Researcher: The target is a DUF952 domain-containing protein from Mycobacteriales. Its site mixes nonpolar side chains, backbone that can form hydrogen bonds, and positively charged arginines. How does a minibinder cover the greasy parts without leaving polar groups unpartnered?

The target sequence: MTHPDSTLVHICTAEQWRQAQRAGERLPETYDADGFVHLSSTEQVHLPANRLFAGRTDLVLLYLDRERLGAEVRWEPGVPTDPESMRFPHLYGPLPVVAVTGVCAYRPGPDGRFGTPEDSVRGEFPGDDRGLDA

The starting binder: MSLAERLQEKYGLDVEIDEFNNVIVTLKEEEEIKETYKKLKAIAKEVRKELGVPFVDVWKRIGDTPEFWFSVRAGQ

Folding the sequences together gives this model.
Amino acid sequence: MTHPDSTLVHICTAEQWRQAQRAGERLPETYDADGFVHLSSTEQVHLPANRLFAGRTDLVLLYLDRERLGAEVRWEPGVPTDPESMRFPHLYGPLPVVAVTGVCAYRPGPDGRFGTPEDSVRGEFPGDDRGLDA
Amino acid sequence: MSLAERLQEKYGLDVEIDEFNNVIVTLKEEEEIKETYKKLKAIAKEVRKELGVPFVDVWKRIGDTPEFWFSVRAGQ
Repeated sequence: MTHPDSTLVHICTAEQWRQAQRAGERLPETYDADGFVHLSSTEQVHLPANRLFAGRTDLVLLYLDRERLGAEVRWEPGVPTDPESMRFPHLYGPLPVVAVTGVCAYRPGPDGRFGTPEDSVRGEFPGDDRGLDA
Repeated sequence: MSLAERLQEKYGLDVEIDEFNNVIVTLKEEEEIKETYKKLKAIAKEVRKELGVPFVDVWKRIGDTPEFWFSVRAGQ
């Protein structure tokens, strides 16, 4: 569905985020081939996470202010194999660091699957919640 | 004293603040993570307010490579 109210996020590694801070922007290696930066809504981000980043424990989500992105966002199928009804926001330009309003660790659950970011905000130790008994 | 030095003294932790406002805590071992979390959350809140930025990232370093831990945003 259309998502003008959706919270936009970008998946990358923590190291890629650190590099983006130094450069002022994030430009994924796939940009030359794709022509855009892949974004997601928080409601759908687990789909590319499970497809492309299975088992990774070093991911972050960059939360974005769409007014600061500085380039066009188009809602398109994420890859050719996605259903036509499964659309993702694509940013047609580099992702500026000034558009980032927050960062959150994004880790798979105990079964190795990523859930929505809402599932991870309940812990007292975000990004380090291993289910430890205090 | 710098902000980092005041926070080190106040909380008794080896913390740095880099040019991008990342708070980096150096710990000796992973067992310290749970016990320092609340202090680092408080430190990050102080840094965010002092510097007037929308959020502050917190990193933990055990050994050479810092790992992202969490962020504090306005209202947290």

Modeller: All the structures and binding effects here are computed predictions, and none is a laboratory measurement.

Researcher: What happens with the binder swaps F20T/Y37V/F55M?

Modeller: Loop residue F20 rests on target Q21 and R22, helical Y37 grazes target F125 and P126, and F55, on strand 3, covers target W17 and V100 through V103. The candidate is a far poorer predicted binder, with no reliable placement. Losing aromatic surface may be responsible.

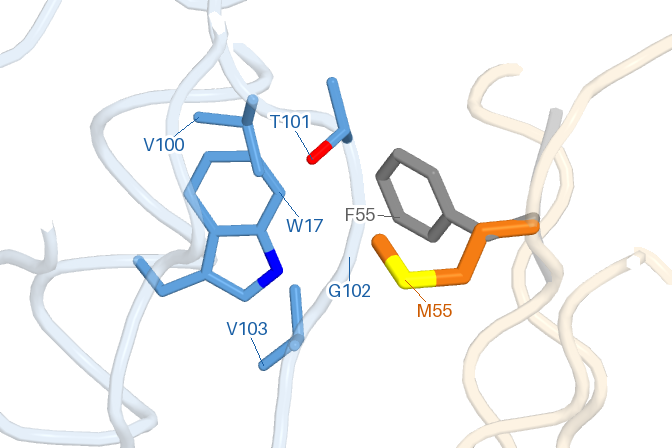
F55M overlaid on the earlier pose by target W17 and V100, with the old side chain gray, the new orange and the target blue. Here and below, any dashes link polar atoms that lie close in one sampled model; a bond that most other predictions lack is treated as absent in the text.

Researcher: And D18E/W59Y/F68L?

Modeller: D18, on strand 1, forms a salt bridge with target R18. W59 lies against target A14 and R18, and F68, on strand 4, against target V60 and V103 through A105. This underperforms badly in silico. No dependable pose emerges, perhaps because the smaller side chains leave gaps.

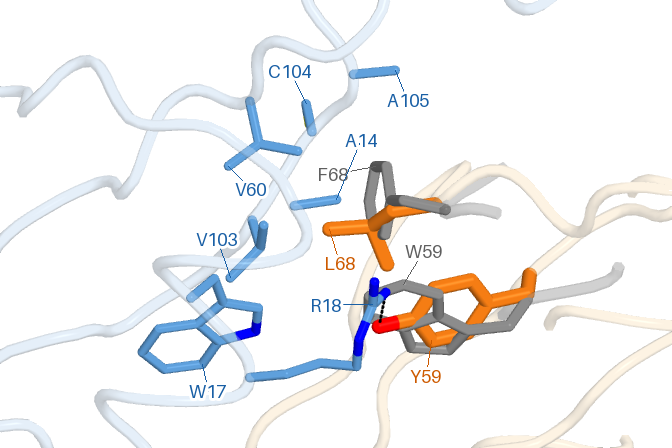
F68L and W59Y near target A14, R18 and V103.

Researcher: What about D57N/F68Y/S71N?

Modeller: Besides F68, this alters two strand residues touching target V103: D57, which hydrogen-bonds to target W17, and S71, which bonds to the V103 backbone. It scores far below the start. Without a credible complex, blame cannot be divided.

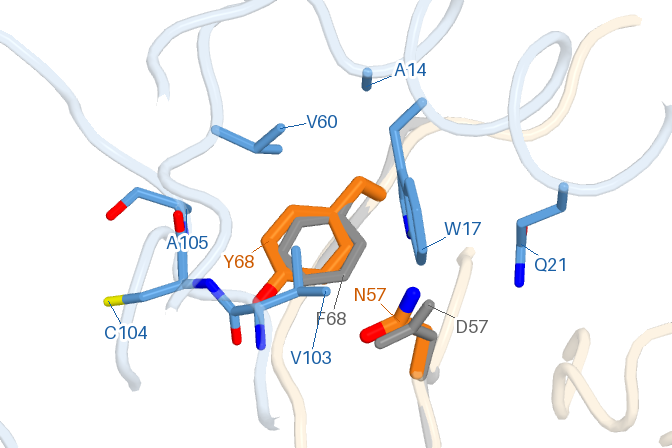
F68Y and D57N on the earlier pose, near target W17 and V103.

Researcher: How does K34R/F70M fare?

Modeller: K34, on helix 2, only brushes target D133, and F70, on strand 4, has no stable contact. Predicted binding is much weaker and the pose uncertain, which the contacts don't explain.

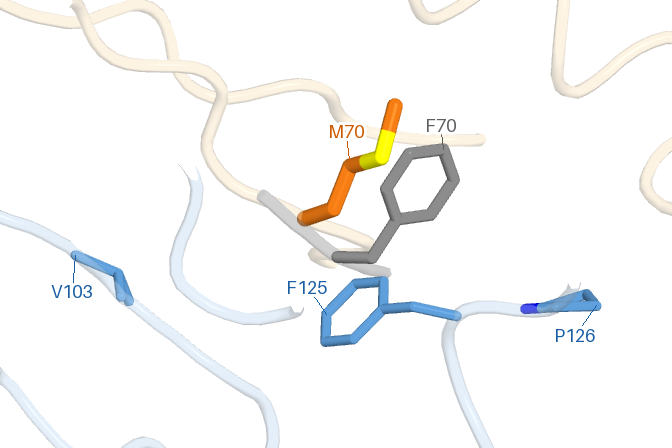
F70M near target V103, F125 and P126.

Researcher: And F55E/W69M/F70W?

Modeller: F55 covers the patch around target W17, W69 on strand 4 skims target A105, and F70 has no lasting partner. The set is predicted to be strongly deleterious, and no reliable pose results. Placing a charge against nonpolar surface is a plausible cost.

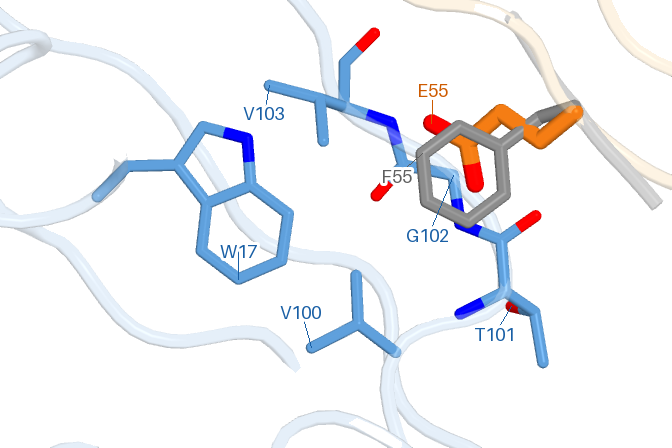
F55E on the earlier pose, beside target W17 and V100.

Researcher: What of N21D/I33T/T65E?

Modeller: These sit on strand 2, helix 2 and strand 4, none steadily touching the target. The candidate is a poorer predicted binder. Its placement is doubtful, and the contacts offer no reason.

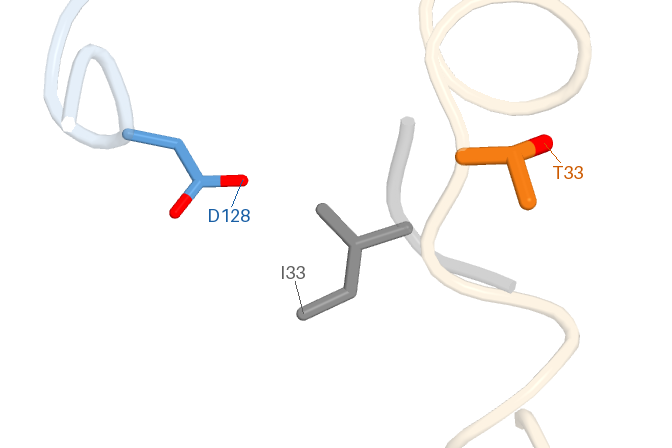
I33T on the earlier pose, near target D128.

Researcher: What does D57E/S71N do?

Modeller: It replaces the hydrogen-bond partners of target W17 and V103, and scores far below the start. The complex is unresolved. Both side chains grow, so space here may be tight.

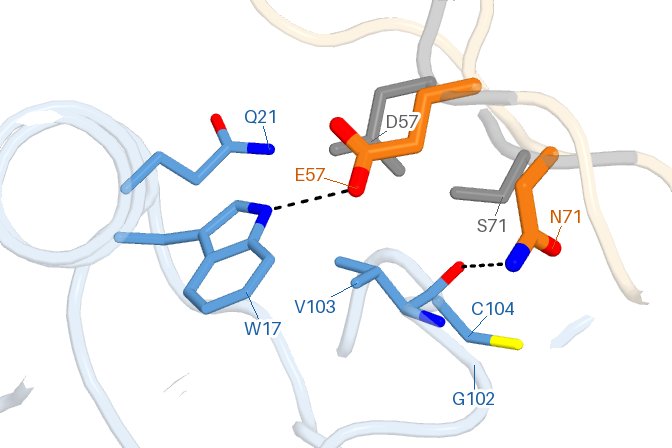
D57E and S71N near target W17, Q21 and V103.

Researcher: And I24W/F55Y?

Modeller: I24, on strand 2, makes no consistent contact, while F55 leans on target W17 and V100. This is predicted to bind much more weakly, without a trustworthy pose. Either the bulky tryptophan or the added hydroxyl could interfere.

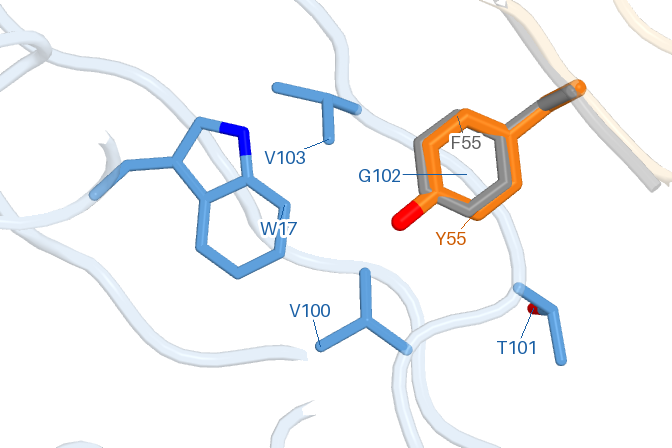
F55Y on the earlier pose, against target W17 and V103.

Researcher: How about Y37T/F55R?

Modeller: Y37 lightly meets target F125 and P126, and F55 covers the target's W17 patch. The pair heavily underperforms in silico, with no convincing placement. Arginine, like the other replacements for F55, may fit that surface poorly, though none comes alone.

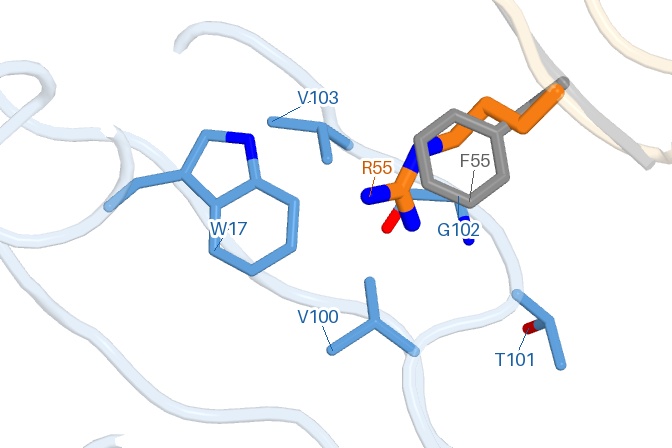
F55R on the earlier pose, by target W17 and V100.

Researcher: And Y37F/F68L?

Modeller: Y37 is peripheral, whereas F68 lies across target V60 and V103 through A105. This is a much poorer predicted binder, with an unsettled pose. Both candidates containing F68L suffer, suggesting that leucine cannot stand in for the ring.

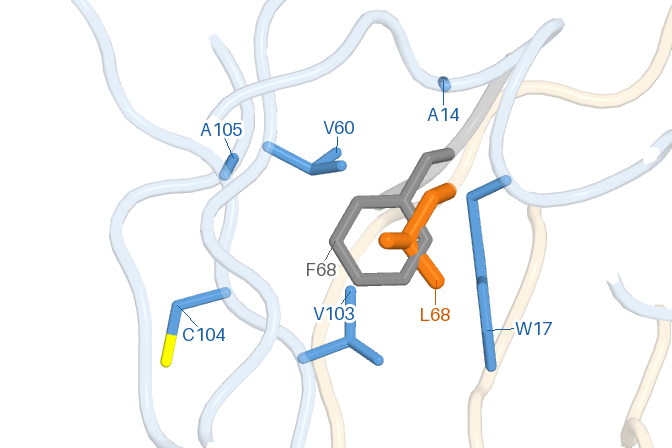
F68L among target V60, V103 and A105.

Researcher: What happens with I24D/W69M?

Modeller: I24 has no regular partner, and W69 hardly reaches target A105. The candidate is predicted to bind far more tightly and becomes the working design. The binder shifts: D24 forms a salt bridge with target R18, and the M69 backbone hydrogen-bonds to that of target A105. Binder D57 also gains a bond to target Q21, while F55 leaves target T101 and G102. Charge pairing and closer strand pairing may both help, but their shares are unknown.

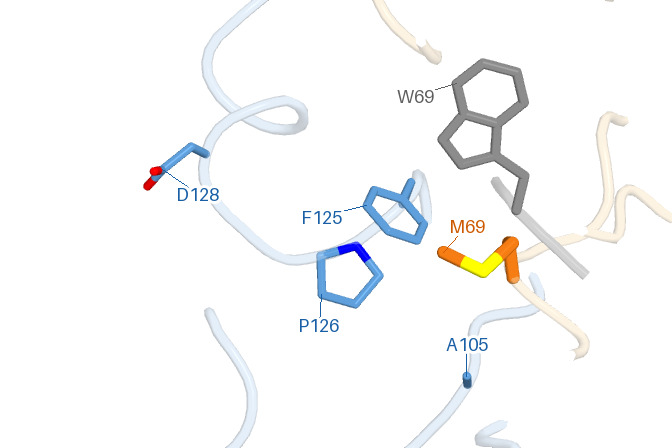
W69M near target A105, F125 and P126.

Researcher: From there, what about D18E/N22V/M69E?

Modeller: D18 pairs with target R18, N22 rests against that arginine, and M69 bonds to target A105. The swaps are predicted to be neutral and are not kept. E69 retains the backbone bond and adds a salt bridge to target R107. The pose moves, and binder positions 18 and 24 lose their bridges to target R18 as binder E19 gains one. Gains and losses may cancel.

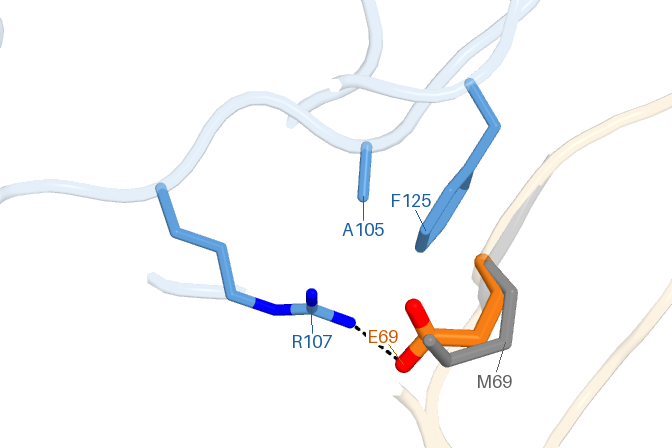
M69E beside target A105 and R107.

Researcher: And N22Y/D57F/R73N?

Modeller: N22 touches target R18, D57 hydrogen-bonds to target W17 and Q21, and R73, on strand 4, sits near the similarly charged target R68. This scores far below the working design. Both new rings lie against the target helix, but position 57's hydrogen bonds and D18's salt bridge disappear. Added packing apparently fails to replace those polar contacts.

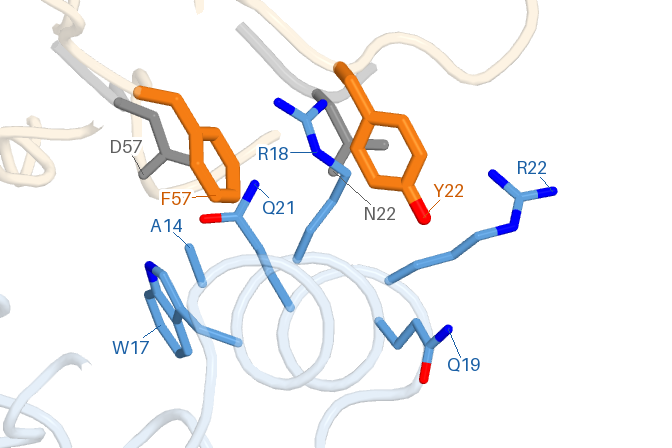
D57F and N22Y along target W17, R18, Q21 and R22.

Researcher: What does N22V/S71V do?

Modeller: N22 contacts target R18, while S71 now hydrogen-bonds to target W17 and pairs backbones with target V103. Modelled binding is far weaker, with no reliable arrangement. Branched valine may crowd the paired strands.

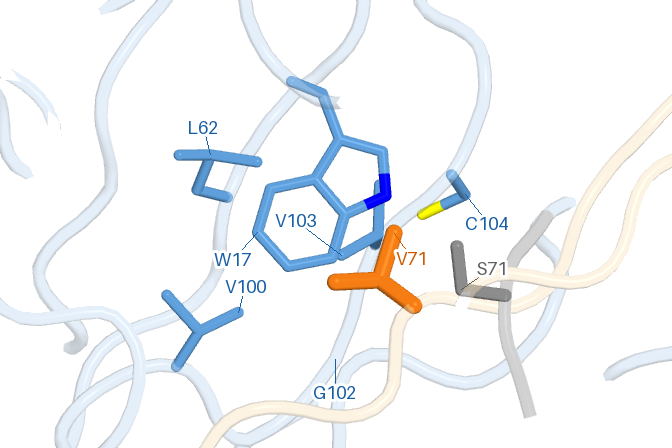
S71V on the earlier pose, near target W17 and V103.

Researcher: And Y37I/F68D/R73L?

Modeller: Y37 now lacks a steady contact, R73 neighbours target R68, and F68 nestles among target A14, W17, V60 and V103 through A105. The set is predicted to be severely deleterious. No pose is dependable, and putting aspartate in that nonpolar pocket is probably costly.

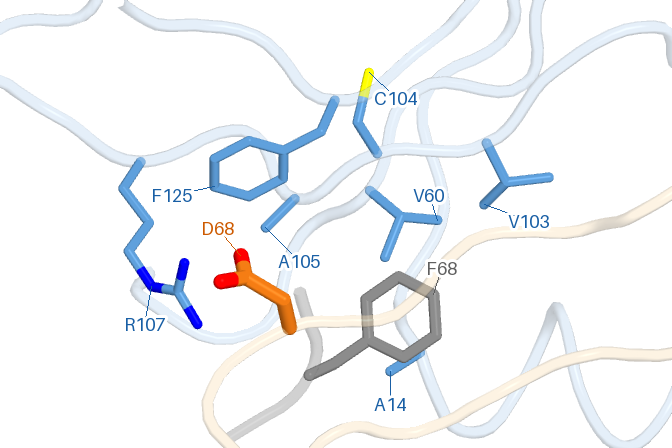
F68D on the earlier pose, among target A14, V60 and V103.

Researcher: How does F55D/F68Y/R73W compare?

Modeller: F55 touches target W17 and V100, F68 fills its pocket, and R73 faces target R68. The candidate greatly underperforms in silico. In a shifted pose, D55 has no stable contact, Y68 loses target A14, W17 and V60, and M69 loses its backbone bond. W73 reaches target G123 and E124, seemingly too little to offset the lost packing.

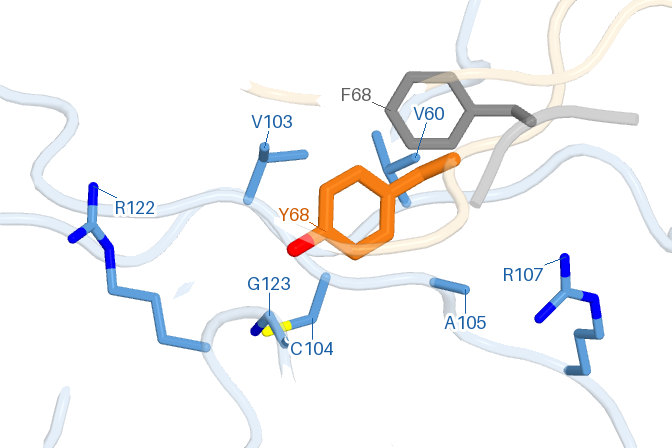
F68Y near target V103, C104, A105 and R107.

Researcher: What about P54Y/D57N/M69E?

Modeller: Loop residue P54 has no persistent contact, D57 bonds to target W17 and Q21, and M69 to the backbone of target A105. This is a better predicted binder and becomes the working design. N57 and E69 preserve those bonds, E69 adds a salt bridge to target R107, and Y54 grazes target V98. The bridge may pay off here because those to target R18 survive, although no swap is isolated.

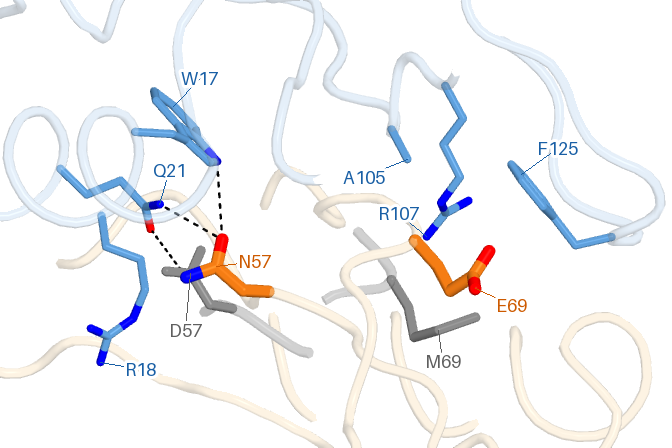
M69E and D57N with target W17, Q21, A105 and R107.

Researcher: And F20I/K34Y/E69F?

Modeller: F20 rests on target R22, K34 has no steady partner, and E69 engages target A105 and R107. This scores far below the working design. I20 still meets target R22, Y34 adds no contact, and F69 keeps only the backbone bond. The lost salt bridge probably matters. Since methionine is tolerated without it, aromatic bulk may also hurt.

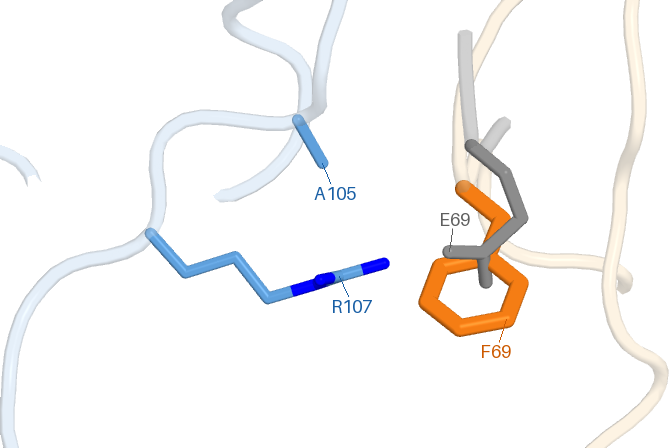
E69F beside target A105 and R107.

Researcher: What happens with D18N/K34R/S71A?

Modeller: D18 bridges to target R18, K34 is unpartnered, and S71 bonds to target W17 and V103. Predicted binding is about unchanged, so the working design stays. N18 gives up its bridge, while R34 gains one to target D128. A71 loses the bond to target W17 but keeps backbone pairing and packing with V103. Set against asparagine and valine, this suggests that smallness matters more than the hydroxyl.

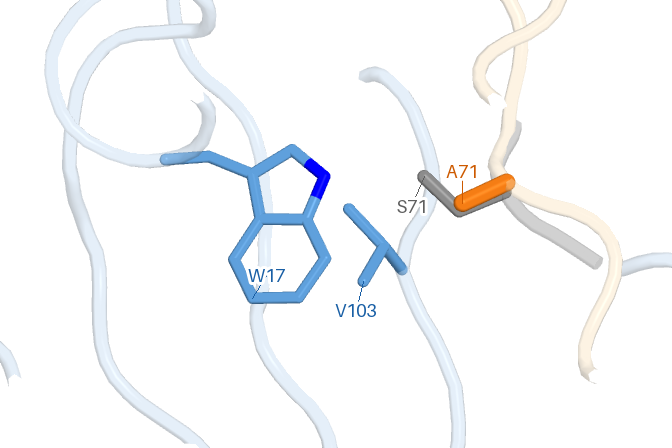
S71A next to target W17 and V103.

Researcher: Which design is best overall?

Modeller: The one carrying I24D/P54Y/D57N/W69E, which has a confidently modelled interface and is predicted to bind far more tightly than the start.

Its sequence: MSLAERLQEKYGLDVEIDEFNNVDVTLKEEEEIKETYKKLKAIAKEVRKELGVYFVNVWKRIGDTPEFEFSVRAGQ

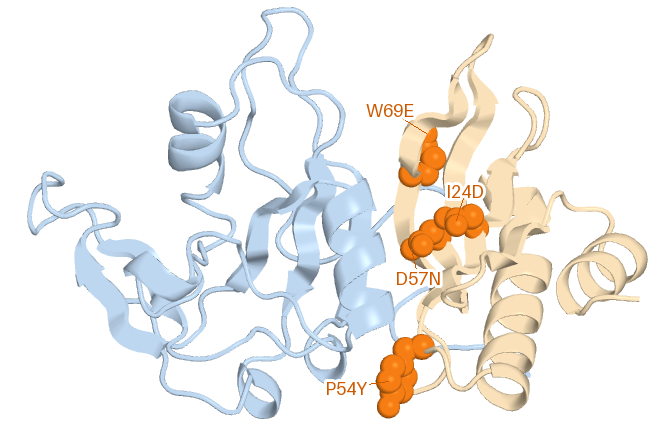
The final complex, with the target pale blue, the binder pale orange and side chains changed from the start as orange spheres.

Researcher: So what does this target want from a binder?

Modeller: The predictions favor a binder strand whose positions 69 and 71 pair backbones with target A105 and V103, with a small serine or alanine at 71. They favor phenylalanine at binder 55, over target W17 and V100, and at 68, in the pocket by target V60. Binder 57 suits asparagine or aspartate, which hydrogen-bond to target W17 and Q21. Around that core, acids meet the arginines: binder D24 and the seemingly more dispensable D18 pair with target R18, and binder E67 and E69 with target R107.

The predictions disfavor charge or even tyrosine at binder 55 and 68, leucine at 68, larger residues at 57 and 71, and aromatics at 69. Because the swaps come in groups, each of these preferences remains an inference.